Biochemist: The target is HpaR, the homoprotocatechuate degradation operon regulator from Devosiaceae.

Its sequence is: MSPEEQGRASAEQESLTIQLLRTREALMQHFRPMLSARDVSETQWRVLRSLYERGEMEALELARVSAIMAPSLTRMLKVLEERGLIAIMRHPTDGRRVLISISAHGREFMLEALPEMQRIYGRLSLAIDSERMRALQKLLKEVADLAELPASDV

The starting minibinder, 66 residues long, is: MISLVDALNELQAGDYTDKEWHARAYAHLELLEEYQERGIEELDDEGFEKLRAELKEKAEEYLREQ

Here is the predicted structure of the unmutated complex.
């Protein structure tokens, strides 16, 4: 591989990660007011949504599907349980295993929040086009799956 | 040698009251995160007994409710 090809590949990688960061921030600006009004952080919302959509699960799976990057899931779960939004439970067939589930109150919380979430997505879909949004989501998933190779960072 | 997950599940086994089990569940979750951050995935007998003591201490903290 020539030095020029290596330089181009490196520049493309940096540009992509910066583009992803900027895009995420631009999209999240539309959602932050509804999250703030409901006193939840972005990460707490991802946890609640994962439990709501996928059902009860163990902590390792929850961290993975919620894309939690920091070692702070346990502290977050304590806060959510204190608010009555989740429950920490025994596994029904193996009492040694610990499960995390959304509570009845947590389901109500999600049902009340989802219409505003859907309205925000609706406005974004009008601006971007629903077909383009779906194509972007598919590509993002494909890139994320392929990037399971060892990171070349620090 | 025992895996970290199996060790923590073994330490959750027992005839605990709901309150005790709940405190131990949080200690379990916290230790899972701490050990994984340190890159520890398996334990020998000494490591298992150390984990047992740590879990007991953390569970007592959760029971105190701060």
């Amino acid at each position: 591989m020539s030095p020029e090809e290596q330089g181009r590949a490196s520049a493309e990688q940096e540009s992509l990660t910066i583009q992803l960061l900027r895009t995420r921030e631009a999209l999240m600006q539309h959602f932050r007011p509804m999250l703030s009004a409901r006193d939840v952080s972005e990460t707490q919302w991802r946890v609640l949504r994962s439990l709501y959509e996928r059902g009860e699960m163990e902590a390792l799976e929850l961290a993975r599907v919620s894309a939690i990057m920091a070692p702070s899931l346990t502290r977050m779960l304590k806060v959510l349980e204190e608010r009555g939004l989740i429950a920490i439970m025994r596994h029904p067939t193996d009492g040694r295993r610990v499960l995390i589930s959304i509570s009845a109150h947590g389901r109500e919380f999600m049902l009340e929040a989802l219409p505003e979430m859907q309205r925000i997505y609706g406005r974004l879909s009008l601006a971007i086009d629903s077909e383009r949004m779906r194509a972007l989501q598919k590509l993002l998933k494909e890139v994320a799956d392929l990037a399971e190779l060892p990171a070349s960072d620090v | 040698m025992i895996s970290l997950v199996d060790a923590l599940n073994e330490l959750q086994a027992g005839d605990y009251t709901d309150k005790e089990w709940h405190a131990r569940a949080y200690a379990h979750l916290e230790l899972l995160e701490e050990y994984q951050e340190r890159g520890i995935e398996e334990l020998d007998d000494e490591g298992f007994e150390k984990l047992r003591a740590e879990l007991k201490e953390k569970a007592e903290e959760y029971l105190r409710e701060q």

Where do they meet?

Structural biologist: The target site spans helical residues such as L60, T74 and E81, strand residues I88 to R90 and V98, and loops around P71 and R96. The binder lays its second helix across it, with its first helix beside target R96. Every structure and binding effect here comes from computation rather than experiment.

Biochemist: For the first step, what's your best estimate: does E30->P strengthen, weaken or preserve binding?

Structural biologist: Weakens it greatly, by this estimate. Binder E30 only grazes target T74, yet the variant has no reliable placement. Proline lacks a backbone NH and probably disrupts the second helix.

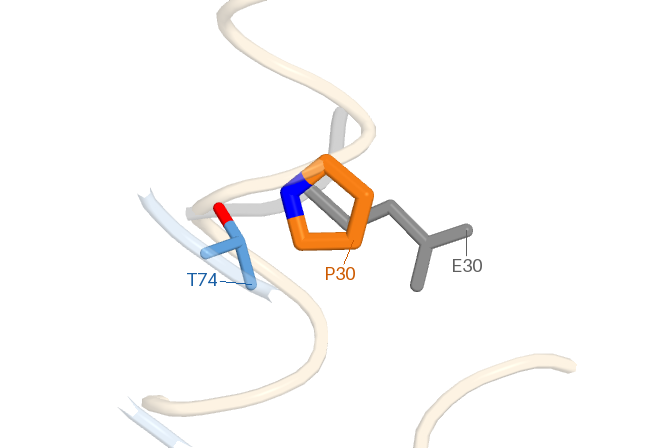
E30->P overlaid on the earlier pose near target T74, with the old side chain gray, the new one orange and the target's residues blue. Only one of the repeated predictions is pictured each time, with dashes for its possible hydrogen bonds; the text counts only contacts that most of the models share.

Biochemist: Estimate whether H22->M with L29->N improves, impairs or maintains binding.

Structural biologist: Likely impairs it severely. In the second helix, H22 hydrogen-bonds to target E81 and L29 rests against target T74. No convincing complex emerges afterward. Losing either polar bonding or nonpolar packing could be responsible.

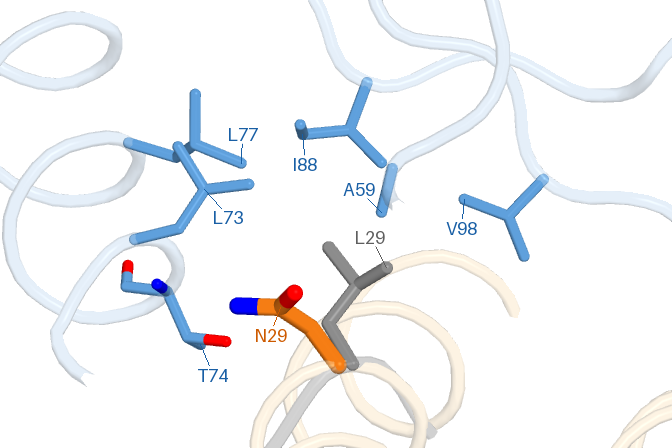
L29->N overlaid on the earlier pose, near target T74, L77 and I88.

Biochemist: How's binding affected by N9->Y with L32->R?

Structural biologist: Very negatively, in the prediction. Binder N9 skims target R96 and R97, while binder L32 sits against target L60. The variant's position is uncertain. A charge beside that leucine may be unwelcome, though the bulky tyrosine could also contribute.

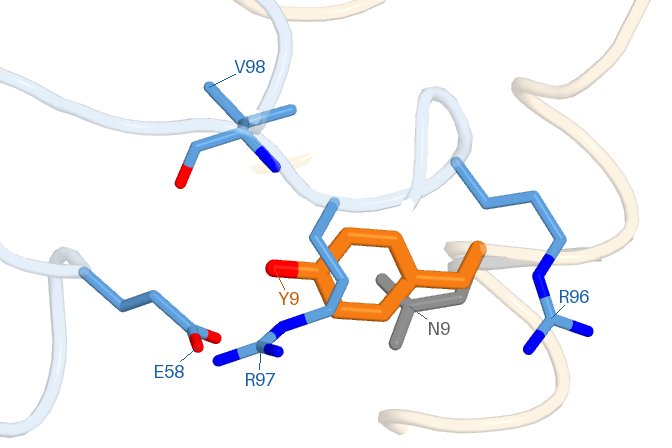
N9->Y overlaid on the earlier pose, near target R96 and R97.

Biochemist: Is H28->Y an improvement or a regression over the current lead?

Structural biologist: A large predicted improvement, and it becomes the current lead. Both rings lie against target V98 from the second helix, and binder Y26 loses its packing with target L77. Tyrosine may cover the valine better, but the contacts don't explain so large a gain.

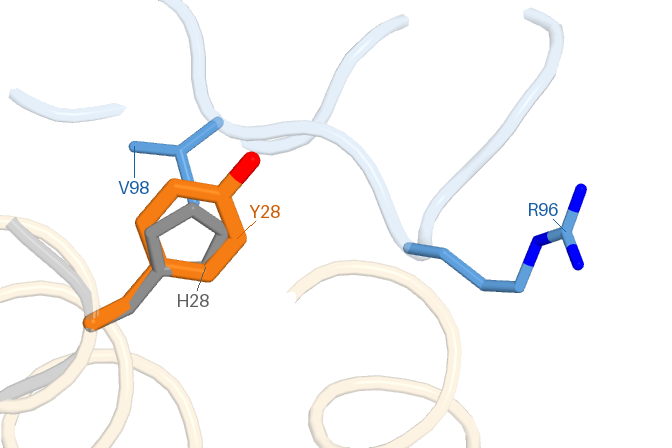
H28->Y beside target R96 and V98.

Biochemist: Does L32->Q make this a weaker binder?

Structural biologist: No, predicted binding is about unchanged, so L32 stays. Glutamine still meets target L60, perhaps through its methylene groups, although binder E37 loses touch with target P71.

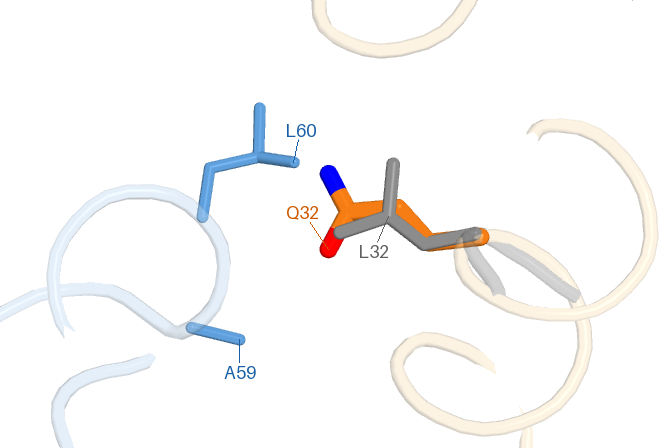
L32->Q beside target A59 and L60.

Biochemist: Would you estimate that L29->Q strengthens, weakens or preserves binding?

Structural biologist: Weakens it sharply, by this estimate. Binder L29 has packing and a backbone hydrogen bond with target T74, whereas the variant can't be placed reliably. A polar amide may suit the largely nonpolar surroundings poorly.

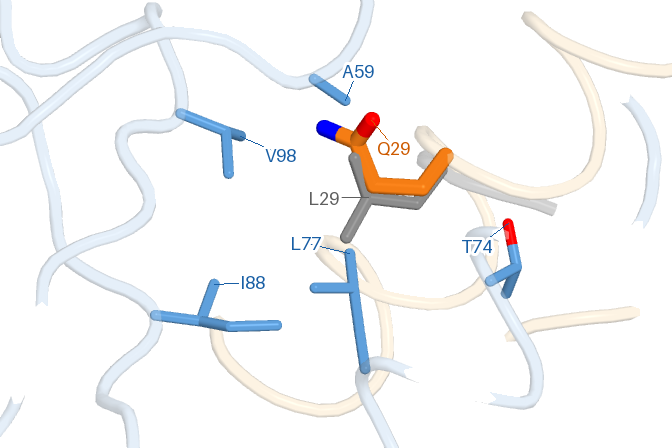
L29->Q among target T74, L77, I88 and V98.

Biochemist: Does N9->R with Q12->F improve, impair or maintain binding?

Structural biologist: Likely impairs it greatly. In the first helix, R9 gains a salt bridge to target E58 and packs against target R96 and R97, while F12 adds target V98 to the existing R96 contact. But R9 brings like charge near target R97, binder E10 loses its salt bridge to target R96, and binder Q36 and E37 leave target L60 and P71. Those costs seem to outweigh the gains.

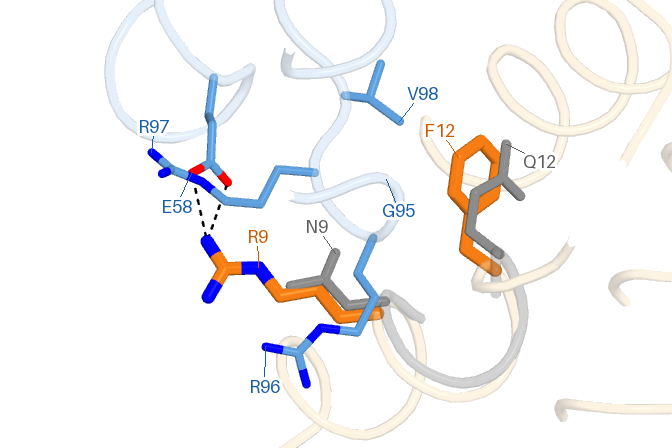
N9->R and Q12->F near target E58, R96, R97 and V98.

Biochemist: How's binding affected by W21->Q with L32->W?

Structural biologist: Very negatively, as modelled. Binder W21 spreads over target I88, M89, R90 and V98, and binder L32 meets target L60. No dependable pose remains. Glutamine probably can't replace the broad ring, and the new tryptophan may crowd its neighbours, but this step doesn't separate the two.

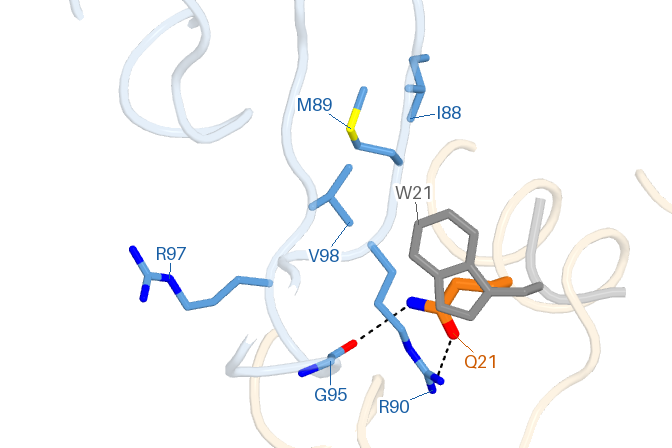
W21->Q against target I88, M89, R90 and V98.

Biochemist: Is Q12->M with K56->E an improvement or a regression?

Structural biologist: A predicted improvement, and both mutations join the current lead. Binder M12 lies against target R96 as glutamine did, while position 56, in the third helix, has no lasting target contact either way. Methionine may suit arginine's hydrocarbon stem, and extra negative charge may suit this basic site, but neither can be credited alone.

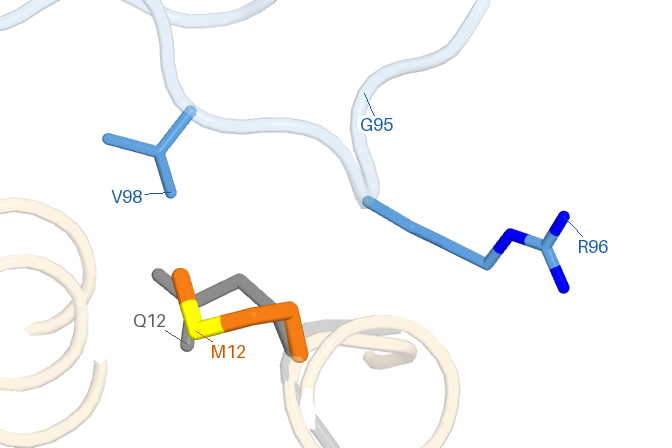
Q12->M near target G95, R96 and V98.

Biochemist: Does A13->G with D45->E weaken the binder?

Structural biologist: No, computed binding is much the same, and neither is kept. Glycine in the binder's loop gives up most of alanine's contact with target R96, suggesting that the methyl matters little. Third-helix position 45 stays off the interface.

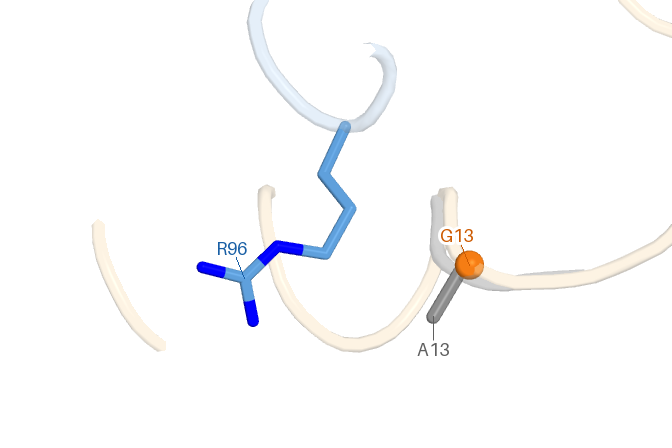
A13->G beside target R96.

Biochemist: What's your best estimate for Y28->N: stronger, weaker or preserved binding?

Structural biologist: Roughly preserved, by this estimate, and Y28 stays. Asparagine only brushes target V98, where tyrosine packs, so an aromatic ring there appears not to be essential.

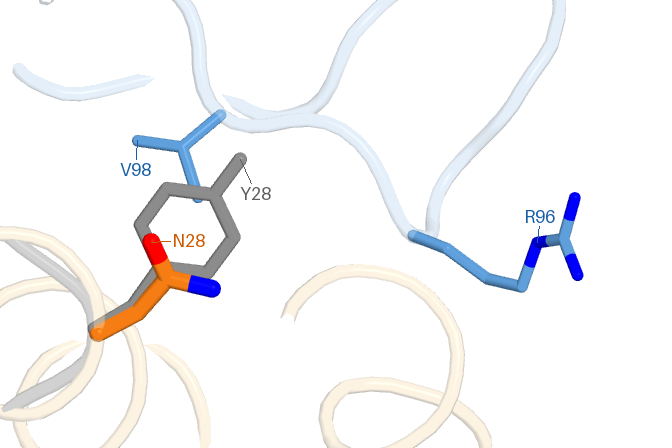
Y28->N near target R96 and V98.

Biochemist: Estimate whether L29->Q with E33->L improves, impairs or maintains binding.

Structural biologist: Likely impairs it. Binder E33 hydrogen-bonds to the backbone of target S72, L73 and T74, which leucine's side chain cannot do. L33 instead meets target A59, L60, A70 and L73, while binder Q29 trades target T74 and I88 for A59, V98 and I100. Binder D18 also loses its salt bridge to target R90. The new packing apparently doesn't repay these losses.

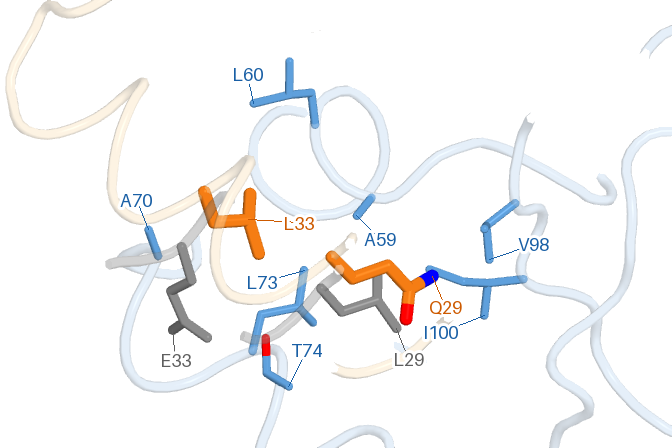
E33->L and L29->Q among target A59, L60, L73, T74 and V98.

Biochemist: How's binding affected by Y28->S?

Structural biologist: Very negatively, by prediction. Serine leaves target V98 and just reaches target L60. Despite new contacts elsewhere, binder E33 loses target P71 and its bond to S72, and binder Q36 loses target L60. That suggests a shifted binder, though why asparagine is tolerated and serine isn't remains unclear.

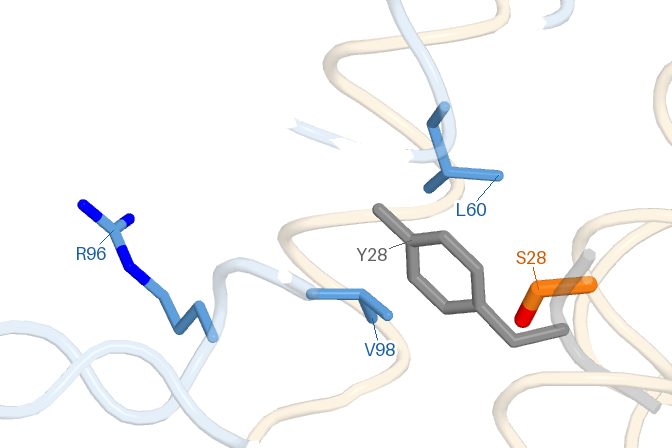
Y28->S near target L60, R96 and V98.

Biochemist: Is L32->K an improvement or a regression over the current lead?

Structural biologist: A large predicted regression. Leucine's contact with target L60 gives way to an uncertain pose. Since neutral glutamine is tolerated, the positive charge is a plausible cause.

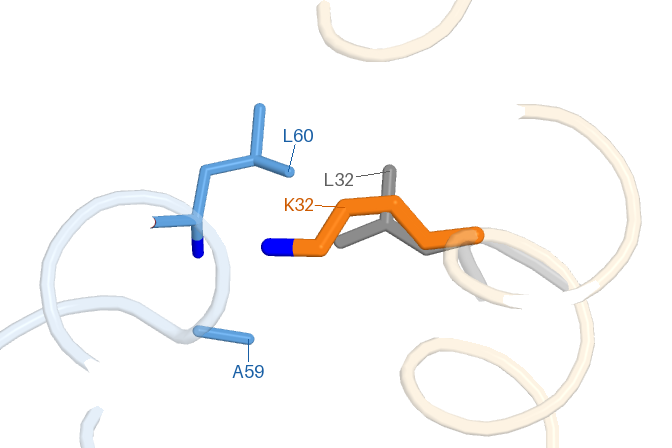
L32->K overlaid on the earlier pose, beside target A59 and L60.

Biochemist: Does Y28->S with E65->N make it a weaker binder?

Structural biologist: Yes, much weaker, as computed. Serine again gives up target V98, and third-helix N65 lacks glutamate's salt bridge to target K78. Serine alone already does badly, so the bridge's worth is unresolved.

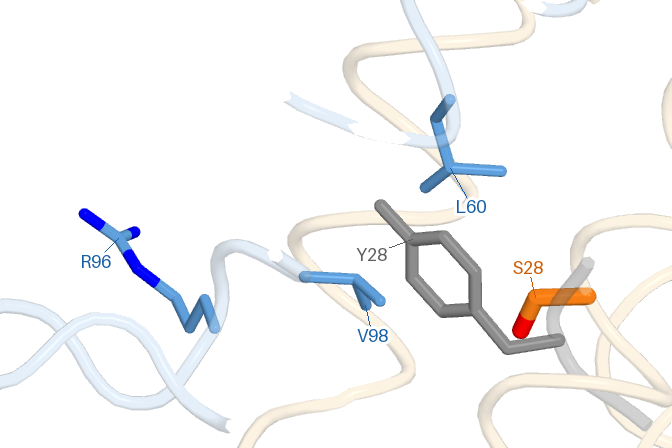
Y28->S in the double variant, near target L60, R96 and V98.

Biochemist: Would you expect L32->F to strengthen, weaken or preserve binding?

Structural biologist: Weaken it, by this estimate. Phenylalanine keeps target L60 and adds A63, but binder L29 and E33 lose backbone hydrogen bonds with target T74 and S72, respectively. Although other contacts form, the larger ring may nudge the helix out of position.

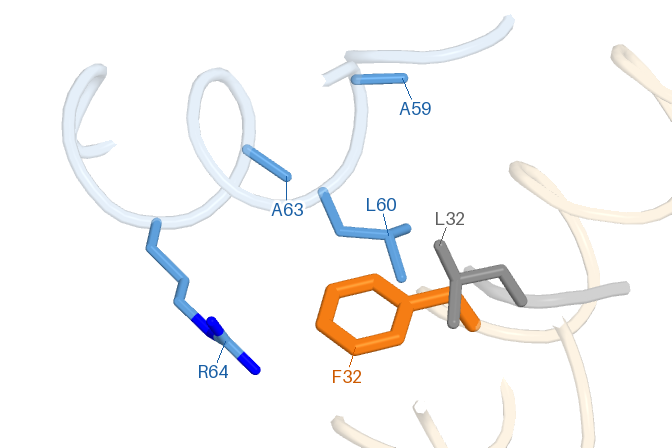
L32->F beside target L60, A63 and R64.

Biochemist: Does L29->S with E37->F improve, impair or maintain binding?

Structural biologist: Likely impairs it badly. Binder S29 adds a hydrogen bond to target T74 but loses target I88. Farther along the helix, F37 meets target A70 in place of P71. The added bond may not offset the lost packing, though either mutation could be responsible.

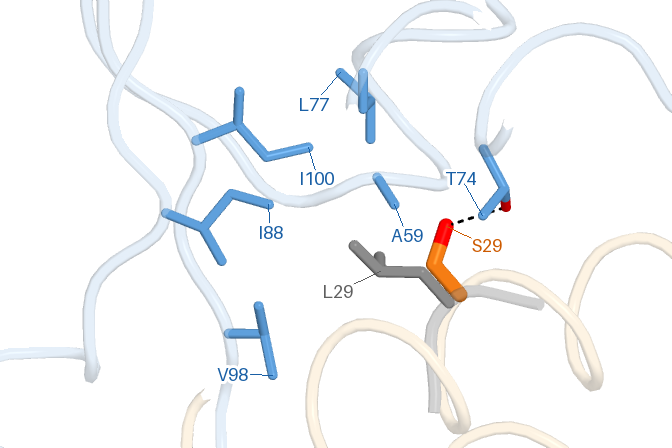
L29->S among target T74, L77 and I88.

Biochemist: How's binding affected by A13->L with A25->E?

Structural biologist: Very negatively, in the model. Binder A13 and A25 nestle against target R96 and V98, respectively, and the variant finds no trustworthy arrangement. Larger side chains may not fit, and burying glutamate against valine would probably be costly.

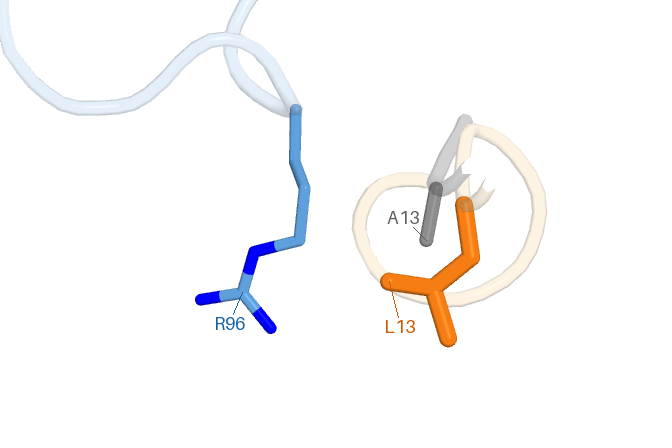
A13->L overlaid on the earlier pose, beside target R96.

Biochemist: Is L29->N alone an improvement or a regression?

Structural biologist: A predicted regression. Asparagine keeps the backbone hydrogen bond with target T74 but loses leucine's packing against target T74 and I88. Binder Y26 regains target L77, apparently without making up the difference.

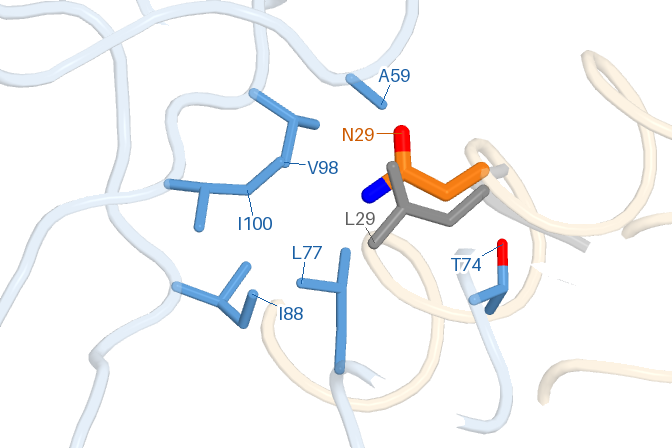
L29->N among target T74, L77, I88 and V98.

Biochemist: Which design comes out best overall?

Structural biologist: The one carrying H28->Y, Q12->M and K56->E. It is predicted to bind far better than the start, with a confidently modelled interface.

Its sequence is: MISLVDALNELMAGDYTDKEWHARAYAYLELLEEYQERGIEELDDEGFEKLRAELEEKAEEYLREQ

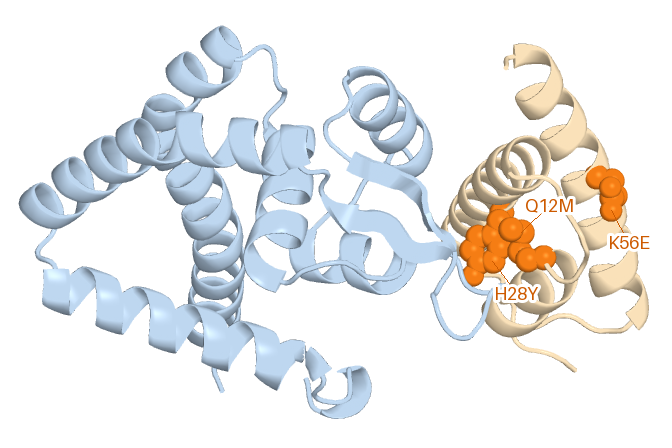
The whole final complex, with the target pale blue, the binder pale orange and the side chains changed by Q12->M, H28->Y and K56->E as orange spheres.

Biochemist: So what does this target want from a binder?

Structural biologist: The predictions favor a helix with closely fitted nonpolar side chains: W21 across the target's strands, small A25 against target V98, L29 against target T74 and I88, and L32 against target L60. Every variant replacing L29 fares worse, while position 32 seems to want a neutral, medium-sized residue. At position 28, tyrosine is favored over histidine and serine, though asparagine does about as well. M12 and E56 are favored as a pair.

Polar contacts surround that core: binder E33 with the target backbone from S72 to T74, binder H22 and Y26 with target E81, and binder E10, D18 and E65 with target R96, R90 and K78, respectively. Their individual worth isn't isolated. The predictions argue against proline within the second helix, positive charge or a bulky ring at binder position 32, and new contacts gained at the expense of the existing hydrogen bonds and salt bridges.